The target is a bacterial acyl carrier protein: MTNSQDIAQRVRQVLAQQARLSHDALTLDDTADLYQAGMTSHASVNVMLALEAEFDVEFPDHMLTRAVFASISAITAAVARLTDA

The starting binder is an antibody Fv: VH: QVQLQQSGPRLVRPSQTLSLTCAISGDSISTVFAGWSWIRQSPSRGLEWLGRTFHLFGWSNDYAVSVKSRITVNPDTSRNQFTLQLNSVTPEDTALYYCARRDSGISRRGGQVLGYWGQGTLVTVSS VL: QSALTQPASVSGSPGQSITISCTGTSSDIGNSKGINWYQQHPDKAPKVLLYEVSKRPSGVSSRFSGSKSGNTASLTISGLQAEDQADYHCSSGDPYENLVFGGGTKLTVL

This is the structural model for those sequences.
């Protein structure tokens, strides 16, 4: 499993537990809009905090945007940048 | 440069709602995950965190279990301020009330470190 | 009712070291990284002294140090000075939890 695939799989696990999606996070398309799939603003706070714990990172303020948290692929890219340092 | 200026009545009658305002300068209330809290202090209980509001993907609140049924903390983005409403007060709600902001220079991984505080408002609940 | 227990008062002489304890549960102290200390002078708001158990913000003297052992966190003040006379509050709250405070400790410098 590549580093990016490992990150994406762990991101899906966090979403399954925290995001309250109307669809199964484990099968949702990586580019699907998570807010249209049912993730509320409050749920996305819980997702952000759980991702920080899971990956032992802290998102800088400029990454704390709806665009970054809008899809599995966007979250995975942000986490990859933070862990690749 | 962040400054918090409190206002509100200093005497409230039992059963009424305690309302306080915290005006913000040198920062925006909508600053991502700033964390805008109310804390009170009394000789018998010391410091007691009551709750917070914050903006991250929308507005959220967290409230202490002890006051959760009676408290509301509201942001007012047009006036760059936030308010405390504590319903159904009793004399046991008499305290020095502070508003506070999370310290933005300190990692949130260590929890909510309160780096900026208002001047305090002594509120007496009495007939 | 404070979730965290601190001694009501502590005293020391100039130049001495003193330690203020803060005891709680395993969830509040033992397993928590979000343990903070505040210094409060009379008629002033609290000021952050330590965060994450032992870290000092910019501008806080290295005379202030922190540690944790089991369910007890400790603030140590070395080389006591008259201006250290104040109230000291511990707090706990990891990012996912609400904030709780200790009852406070009055430090007297004799």
């Amino acid at each position: 499993m590549t580093n990016s695939q490992d990150i994406a799989q762990r991101v899906r696990q966090v979403l399954a537990q925290q995001a309250r999606l109307s669809h199964d996070a484990l099968t949702l398309d990586d580019t699907a809009d998570l807010y249209q799939a049912g993730m509320t603003s409050h749920a996305s706070v819980n997702v952000m905090l759980a991702l920080e714990a899971e990956f032992d990172v802290e998102f800088p303020d400029h990454m704390l945007t709806r665009a970054v948290f809008a899809s599995i692929s966007a979250i995975t890219a942000a986490v990859a940048r933070l862990t690749d340092a | 440069q962040v400054q918090l200026q409190q206002s509100g009545p200093r005497l409230v009658r039992p059963s009424q709602t305690l309302s306080l305002t915290c005006a913000i300068s040198g920062d925006s209330i909508s600053t991502v995950f700033a964390g805008w809290s109310w804390i009170r202090q009394s000789p018998s209980r010391g410091l007691e965190w009551l709750g917070r509001t914050f903006h991250l993907f929308g507005w959220s609140n967290d409230y202490a279990v002890s006051v959760k049924s009676r408290i509301t903390v509201n942001p007012d983005t047009s006036r760059n301020q936030f308010t405390l409403q504590l319903n159904s007060v009793t004399p046991e709600d008499t305290a020095l009330y502070y508003c506070a902001r999370r310290d933005s220079g300190i990692s949130r991984r260590g929890g909510q470190v309160l780096g900026y505080w208002g001047q305090g408002t002594l509120v007496t609940v009495s007939s | 009712q404070s979730a965290l227990t601190q001694p009501a008062s502590v005293s020391g002489s100039p130049g001495q070291s003193i330690t203020i304890s803060c005891t709680g549960t395993s969830s509040d102290i033992g397993n928590s990284k979000g343990i903070n200390w505040y210094q409060q002078h009379p008629d002033k708001a609290p000021k952050v002294l330590l965060y994450e158990v032992s870290k000092r913000p910019s501008g806080v003297s290295s005379r202030f140090s922190g540690s944790k052992s089991g369910n007890t966190a400790s603030l140590t003040i070395s080389g006591l000075q008259a201006e250290d006379q104040a109230d000291y509050h511990c707090s706990s709250g990891d990012p996912y939890e609400n904030l709780v405070f200790g009852g406070g400790t009055k430090l007297t410098v004799l």

The site combines a hydrophobic patch, including target Val45, Met48, Leu64 and Phe69, with an acidic region formed by target Glu52, Asp56, Glu58 and Asp61. At the start, CDR-H2 covers the patch, CDR-H3 arginines meet the acidic region, and light-chain Tyr96 rests on target Leu49. Numbering is sequential along each chain.

All structures and binding outcomes here are computed predictions, not measurements.

## Variant 1

Q: Heavy-chain Phe33→Gly removes a CDR-H1 ring with no steady target contact. Is this variant expected to bind worse than the start?

A: No, it is predicted to bind far better and becomes the running best. Glycine makes no lasting contact either, but heavy-chain Val32 now reaches target Asp61, and heavy-chain Phe57 and Arg108 gain backbone hydrogen bonds to target Arg66 and Glu58, respectively. Removing bulk may let the loops settle more closely.

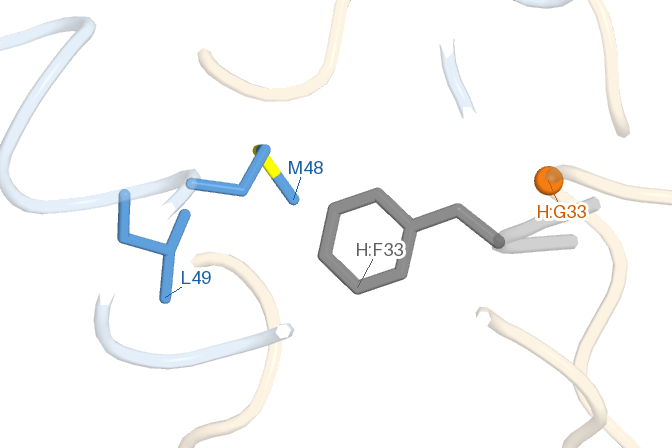
Heavy-chain Phe33→Gly, with the old residue gray, the new one orange, and target Met48 and Leu49 blue. Only one of the repeated predictions is pictured each time, with dashes for its possible hydrogen bonds; the text follows the consensus of the predictions, so the two can differ.

## Variant 2

Q: In CDR-H2, heavy-chain Phe57 lies against target Ser41, Ser44, Val45, Met48, Leu64, Thr65, Arg66 and Phe69, while heavy-chain Ser60 grazes target Ser41 and His42. Could Phe57→Tyr + Ser60→Gln cost the binder some grip?

A: Yes, the predicted grip loosens. Glutamine hydrogen-bonds to the backbone of target Ser41, but tyrosine loses target Met48. Its hydroxyl may suit the hydrophobic patch poorly, though either replacement could be responsible.

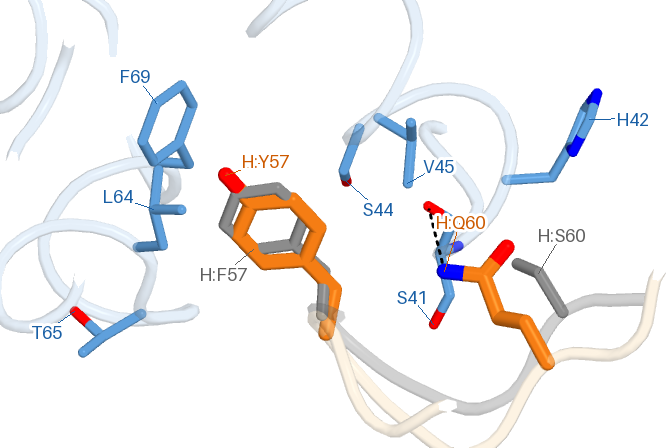
Heavy-chain Phe57→Tyr + Ser60→Gln beside target Ser41, His42, Val45, Leu64 and Phe69.

## Variant 3

Q: Heavy-chain Phe57 covers the patch. In CDR-H3, heavy-chain Arg108 forms salt bridges with target Glu52 and Asp61 and also contacts Met48, Glu58 and Phe59. Where does Phe57→Tyr + Arg108→Val stand relative to the running best?

A: Far behind in predicted binding. The modelled complex is too uncertain for contacts to be read. Valine cannot form arginine's salt bridges, a plausible cost that this pair does not isolate.

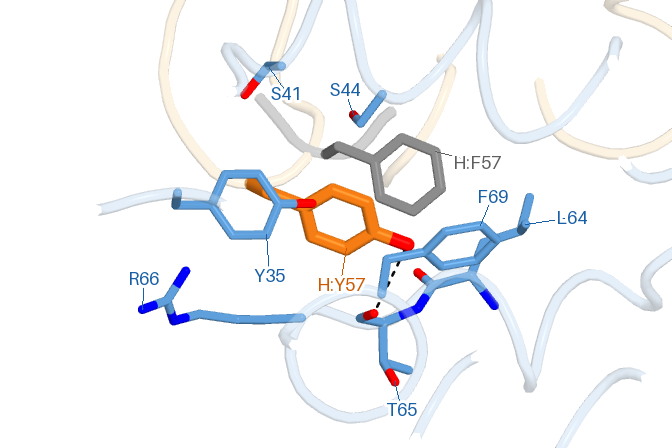
Heavy-chain Phe57→Tyr with target Tyr35, Ser41, Leu64 and Phe69.

## Variant 4

Q: Heavy-chain Arg109, in CDR-H3, forms a salt bridge with target Asp56. Does Arg109→Asn make the binder less effective?

A: Yes, it is predicted to be less effective. Asparagine finds no lasting partner, and heavy-chain Arg108 loses target Met48. The shorter, neutral side chain probably lacks the reach and charge this acidic loop favors.

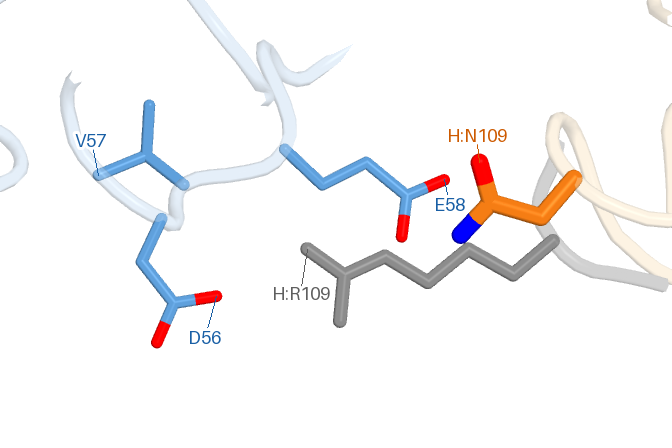
Heavy-chain Arg109→Asn near target Asp56, Val57 and Glu58.

## Variant 5

Q: Heavy-chain Val32, in CDR-H1, touches target Asp61 and Leu64, while heavy-chain Ser60 only brushes target Ser41 and His42. What is the net effect of Val32→Thr + Ser60→His?

A: A predicted gain in binding, and both replacements join the running best. Threonine keeps valine's partners, while histidine sits against target Ser41, His42 and Val45. The ring's added surface may explain the gain, though threonine could contribute.

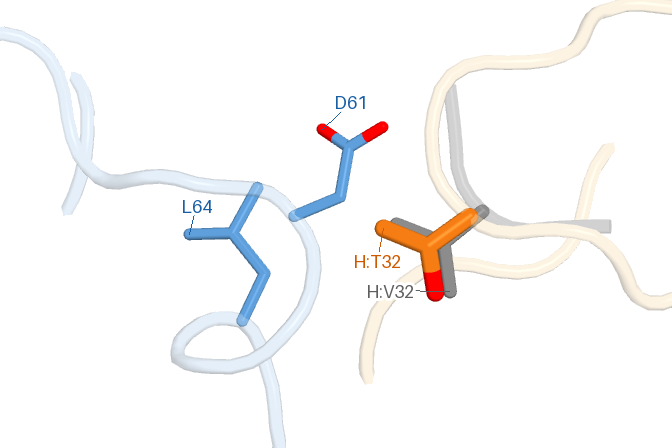
Heavy-chain Val32→Thr beside target Asp61 and Leu64.

## Variant 6

Q: Heavy-chain His55 lies in CDR-H2 without consistently touching the target. Is the His55→Tyr variant going to bind worse?

A: No, predicted binding is about equal, and the running best keeps histidine. Tyrosine also stays off the target, which may explain the tolerance, although heavy-chain Arg108 loses its packing against target Glu58.

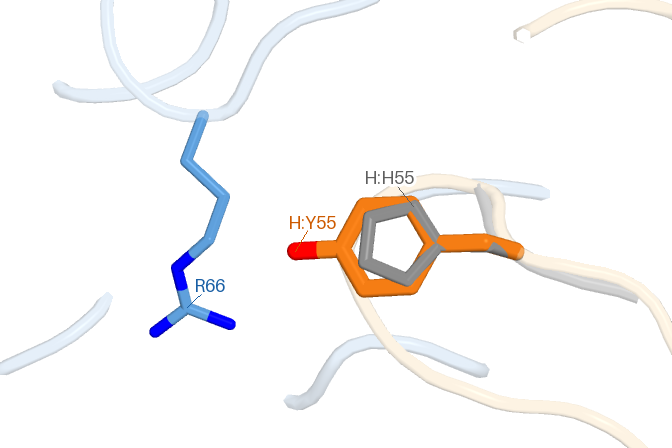
Heavy-chain His55→Tyr with target Arg66.

## Variant 7

Q: Heavy-chain Phe57 spans the patch, including target Val45, Met48, Leu64 and Phe69. Could Phe57→Leu loosen the binder's grip?

A: Yes, the modelled grip loosens. Leucine retains target Ser44, Leu64, Thr65 and Phe69 but loses Val45, Met48 and the hydrogen bond to Arg66. Although heavy-chain Leu56 picks up target Met48, a smaller hydrophobic side chain seems unable to match the ring's coverage.

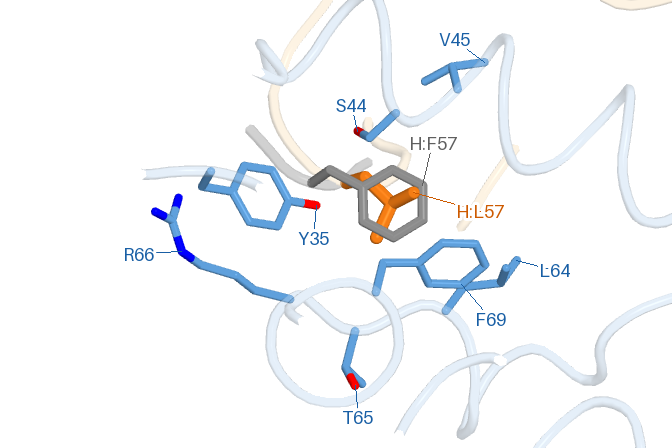
Heavy-chain Phe57→Leu among target Val45, Leu64, Arg66 and Phe69.

## Variant 8

Q: Heavy-chain Thr32 rests on target Asp61 and Leu64, and heavy-chain Gly58, in CDR-H2, skims target Ser41. Where does Thr32→Asn + Gly58→Tyr stand against the running best?

A: Behind it in predicted binding. Asparagine hydrogen-bonds to the backbone of target Asp61 and Leu64, and tyrosine leans on target Ser41. However, heavy-chain Phe57 and His60 lose their packing against target Ser41 and His42, respectively. Tyrosine may crowd its neighbors, but the two effects cannot be separated.

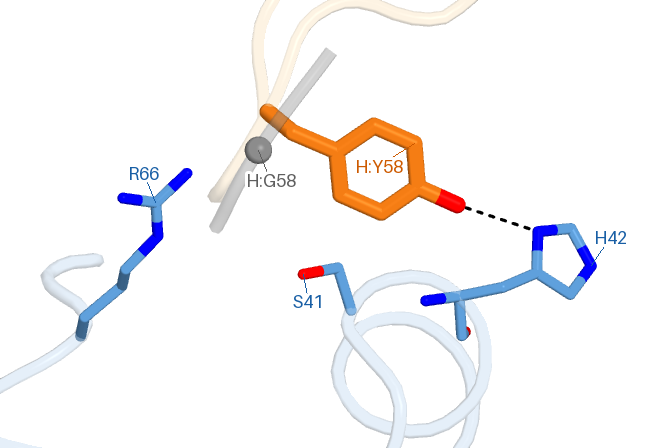
Heavy-chain Gly58→Tyr near target Ser41, His42 and Arg66.

## Variant 9

Q: Heavy-chain His60 lies against target Ser41, His42 and Val45. Does His60→Gly render the binder less effective?

A: Yes, far less effective in the prediction. Glycine holds none of these contacts, and heavy-chain Phe57 loses its backbone hydrogen bond to target Arg66. Lost packing probably matters, perhaps along with a more flexible loop.

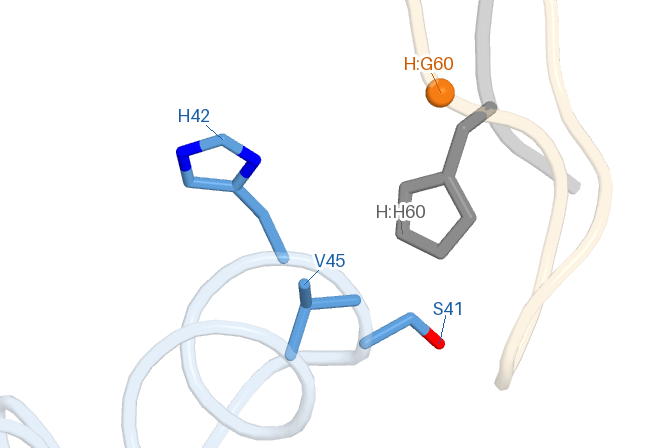
Heavy-chain His60→Gly beside target Ser41, His42 and Val45.

## Variant 10

Q: In CDR-H3, heavy-chain Ser107 hydrogen-bonds to target Glu58, and heavy-chain Arg109 pairs with target Asp56. What is the net effect of Ser107→Met + Arg109→Thr?

A: A large loss in computed binding. Neither new residue keeps hold of the target. Giving up two polar links to the acidic loop is the likely cause, with each one's share unknown.

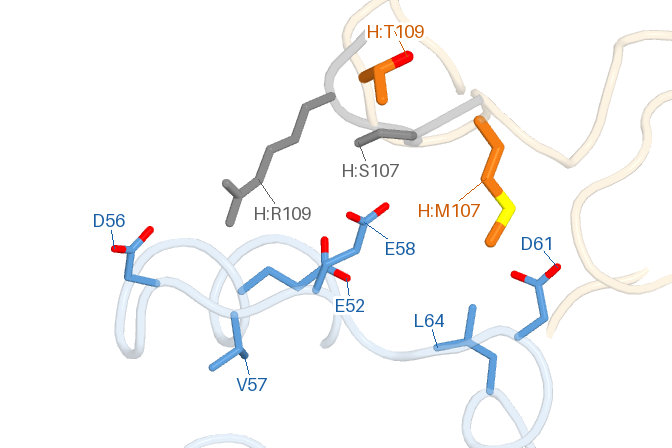
Heavy-chain Ser107→Met + Arg109→Thr with target Glu52, Asp56, Glu58 and Asp61.

## Variant 11

Q: Heavy-chain Ile29, in CDR-H1, has no lasting target contact. Is the Ile29→Val variant going to bind worse?

A: No, it is predicted to bind better and becomes the running best. Valine also stays clear of the target, while heavy-chain Arg108 regains target Met48. The effect is presumably indirect, and the contacts do not show how it arises.

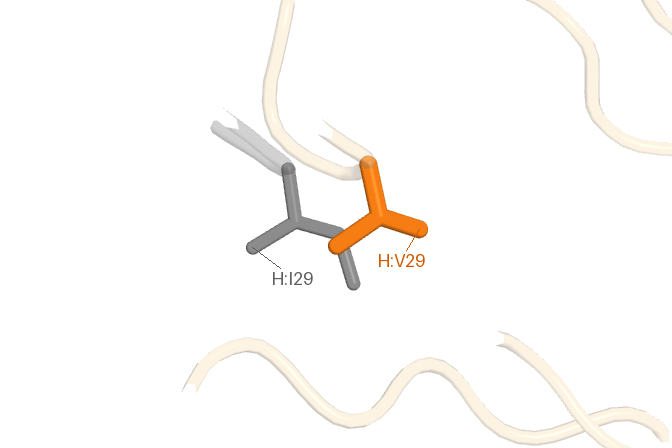
Heavy-chain Ile29→Val, with no target residue near enough to draw.

## Variant 12

Q: In CDR-H2, heavy-chain Leu56 touches target Val45 and Leu64, and heavy-chain His60 meets target Ser41, His42 and Val45. Could Leu56→Phe + His60→Gln cost some grip?

A: Yes, the predicted grip loosens greatly. The new phenylalanine reaches target Met48, while heavy-chain Phe57 loses it. Glutamine hydrogen-bonds to the backbone of target Ser41 and keeps His42, but loses Val45. Competition between adjacent rings and the loss of histidine's packing may both contribute.

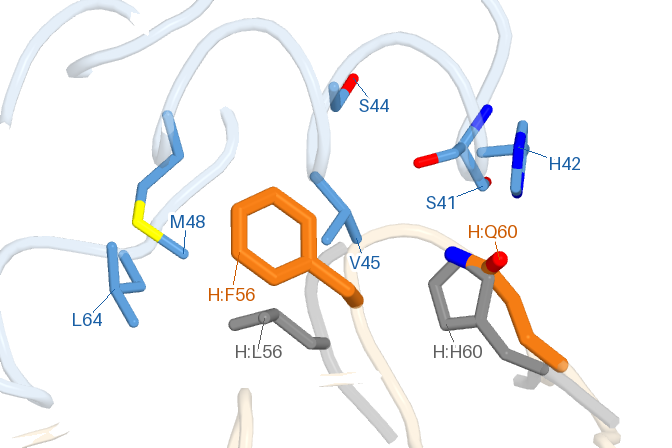
Heavy-chain Leu56→Phe + His60→Gln with target Ser41, His42, Val45, Met48 and Leu64.

## Variant 13

Q: Heavy-chain Phe57 occupies the patch, and light-chain Tyr96, in CDR-L3, covers target Val45 and Leu49. Where does heavy-chain Phe57→Met + light-chain Tyr96→Glu stand relative to the running best?

A: Far behind in modelled binding. Methionine loses target Met48 and the hydrogen bond to Arg66, while glutamate only grazes target Asn46 and Leu49. A flexible chain may fill the patch less well, and a charge probably suits hydrophobic neighbors poorly. Either could dominate.

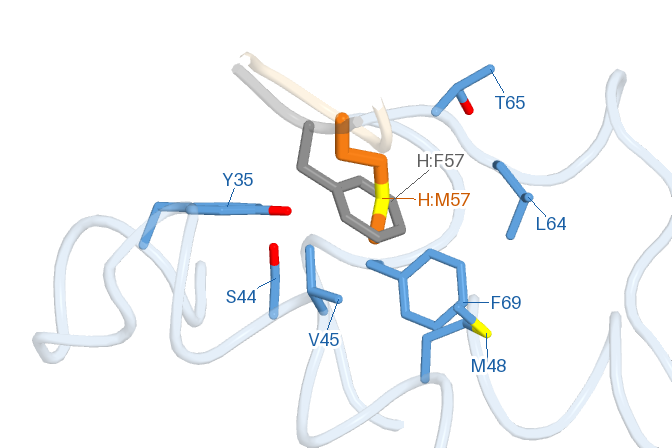
Heavy-chain Phe57→Met among target Val45, Met48, Leu64 and Phe69.

## Variant 14

Q: Neither heavy-chain His55 nor heavy-chain Gly115, in CDR-H3, steadily touches the target. Does His55→Tyr + Gly115→Ser make the binder less effective?

A: No, it is predicted to be about equally effective, and the running best is unchanged. Both new residues remain off the target. Elsewhere, light-chain Tyr96 gains target Met48, light-chain Pro95 loses target Leu49, and heavy-chain Phe57 loses its hydrogen bond to target Ser41. These shifts may roughly cancel.

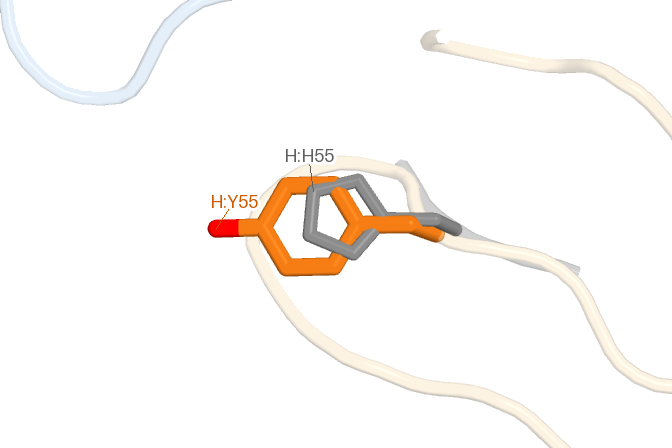
Heavy-chain His55→Tyr, with no target residue within drawing range.

## Variant 15

Q: Heavy-chain Phe57 spreads its ring across the patch while its backbone hydrogen-bonds to target Ser41 and Arg66. What is the net effect of Phe57→Ser?

A: A large predicted loss in binding, with no reliable placement of the binder. A small polar side chain probably leaves the hydrophobic patch uncovered, removing a central anchor.

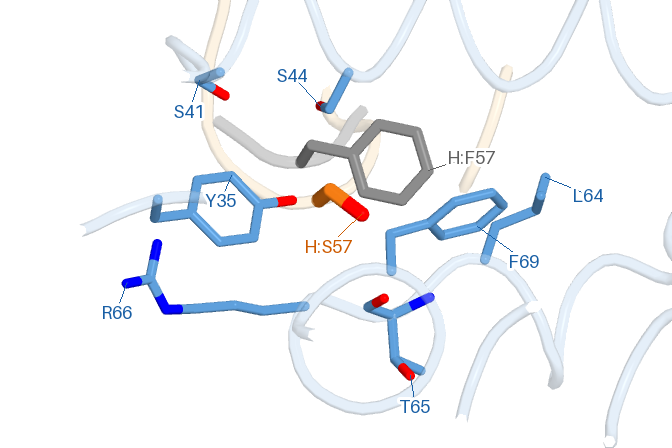
Heavy-chain Phe57→Ser with target Ser41, Leu64, Arg66 and Phe69.

## The overall best

Variant 11 carries heavy-chain Ile29→Val + Val32→Thr + Phe33→Gly + Ser60→His and is predicted to bind far better than the start, with a confidently modelled interface.

Its sequence is: VH: QVQLQQSGPRLVRPSQTLSLTCAISGDSVSTTGAGWSWIRQSPSRGLEWLGRTFHLFGWHNDYAVSVKSRITVNPDTSRNQFTLQLNSVTPEDTALYYCARRDSGISRRGGQVLGYWGQGTLVTVSS VL: QSALTQPASVSGSPGQSITISCTGTSSDIGNSKGINWYQQHPDKAPKVLLYEVSKRPSGVSSRFSGSKSGNTASLTISGLQAEDQADYHCSSGDPYENLVFGGGTKLTVL

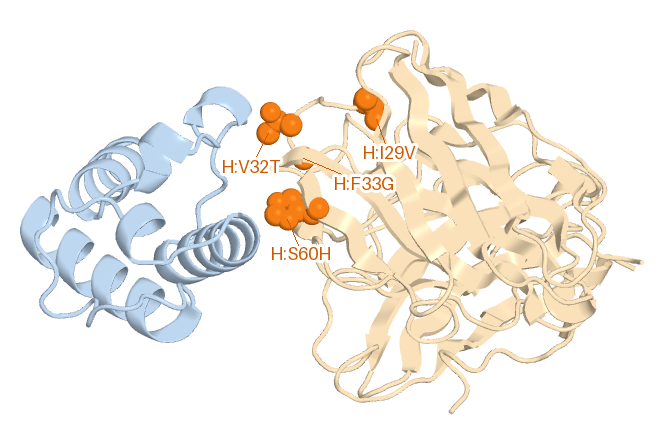
The final complex, with the target pale blue, the binder pale orange, and side chains that differ from the start as orange spheres.

## What this target wants

At the hydrophobic patch, the predictions favor phenylalanine at heavy-chain position 57, flanked by leucine at 56 and a histidine ring at 60. Light-chain Pro95 and Tyr96 extend this packing to target Leu49. At the acidic region, they favor long, positive side chains at heavy-chain positions 108 and 109, beside a hydrogen-bonding serine at 107. In CDR-H1, heavy-chain Thr32 rests on target Leu64, and smaller residues at heavy-chain positions 29 and 33 appear to help indirectly.

The predictions argue against shrinking heavy-chain Phe57, stripping the ring from heavy-chain His60, or removing the CDR-H3 charges. Extra bulk at heavy-chain positions 56 or 58 and an acidic residue at light-chain position 96 also look unfavorable, though these appear only in paired replacements.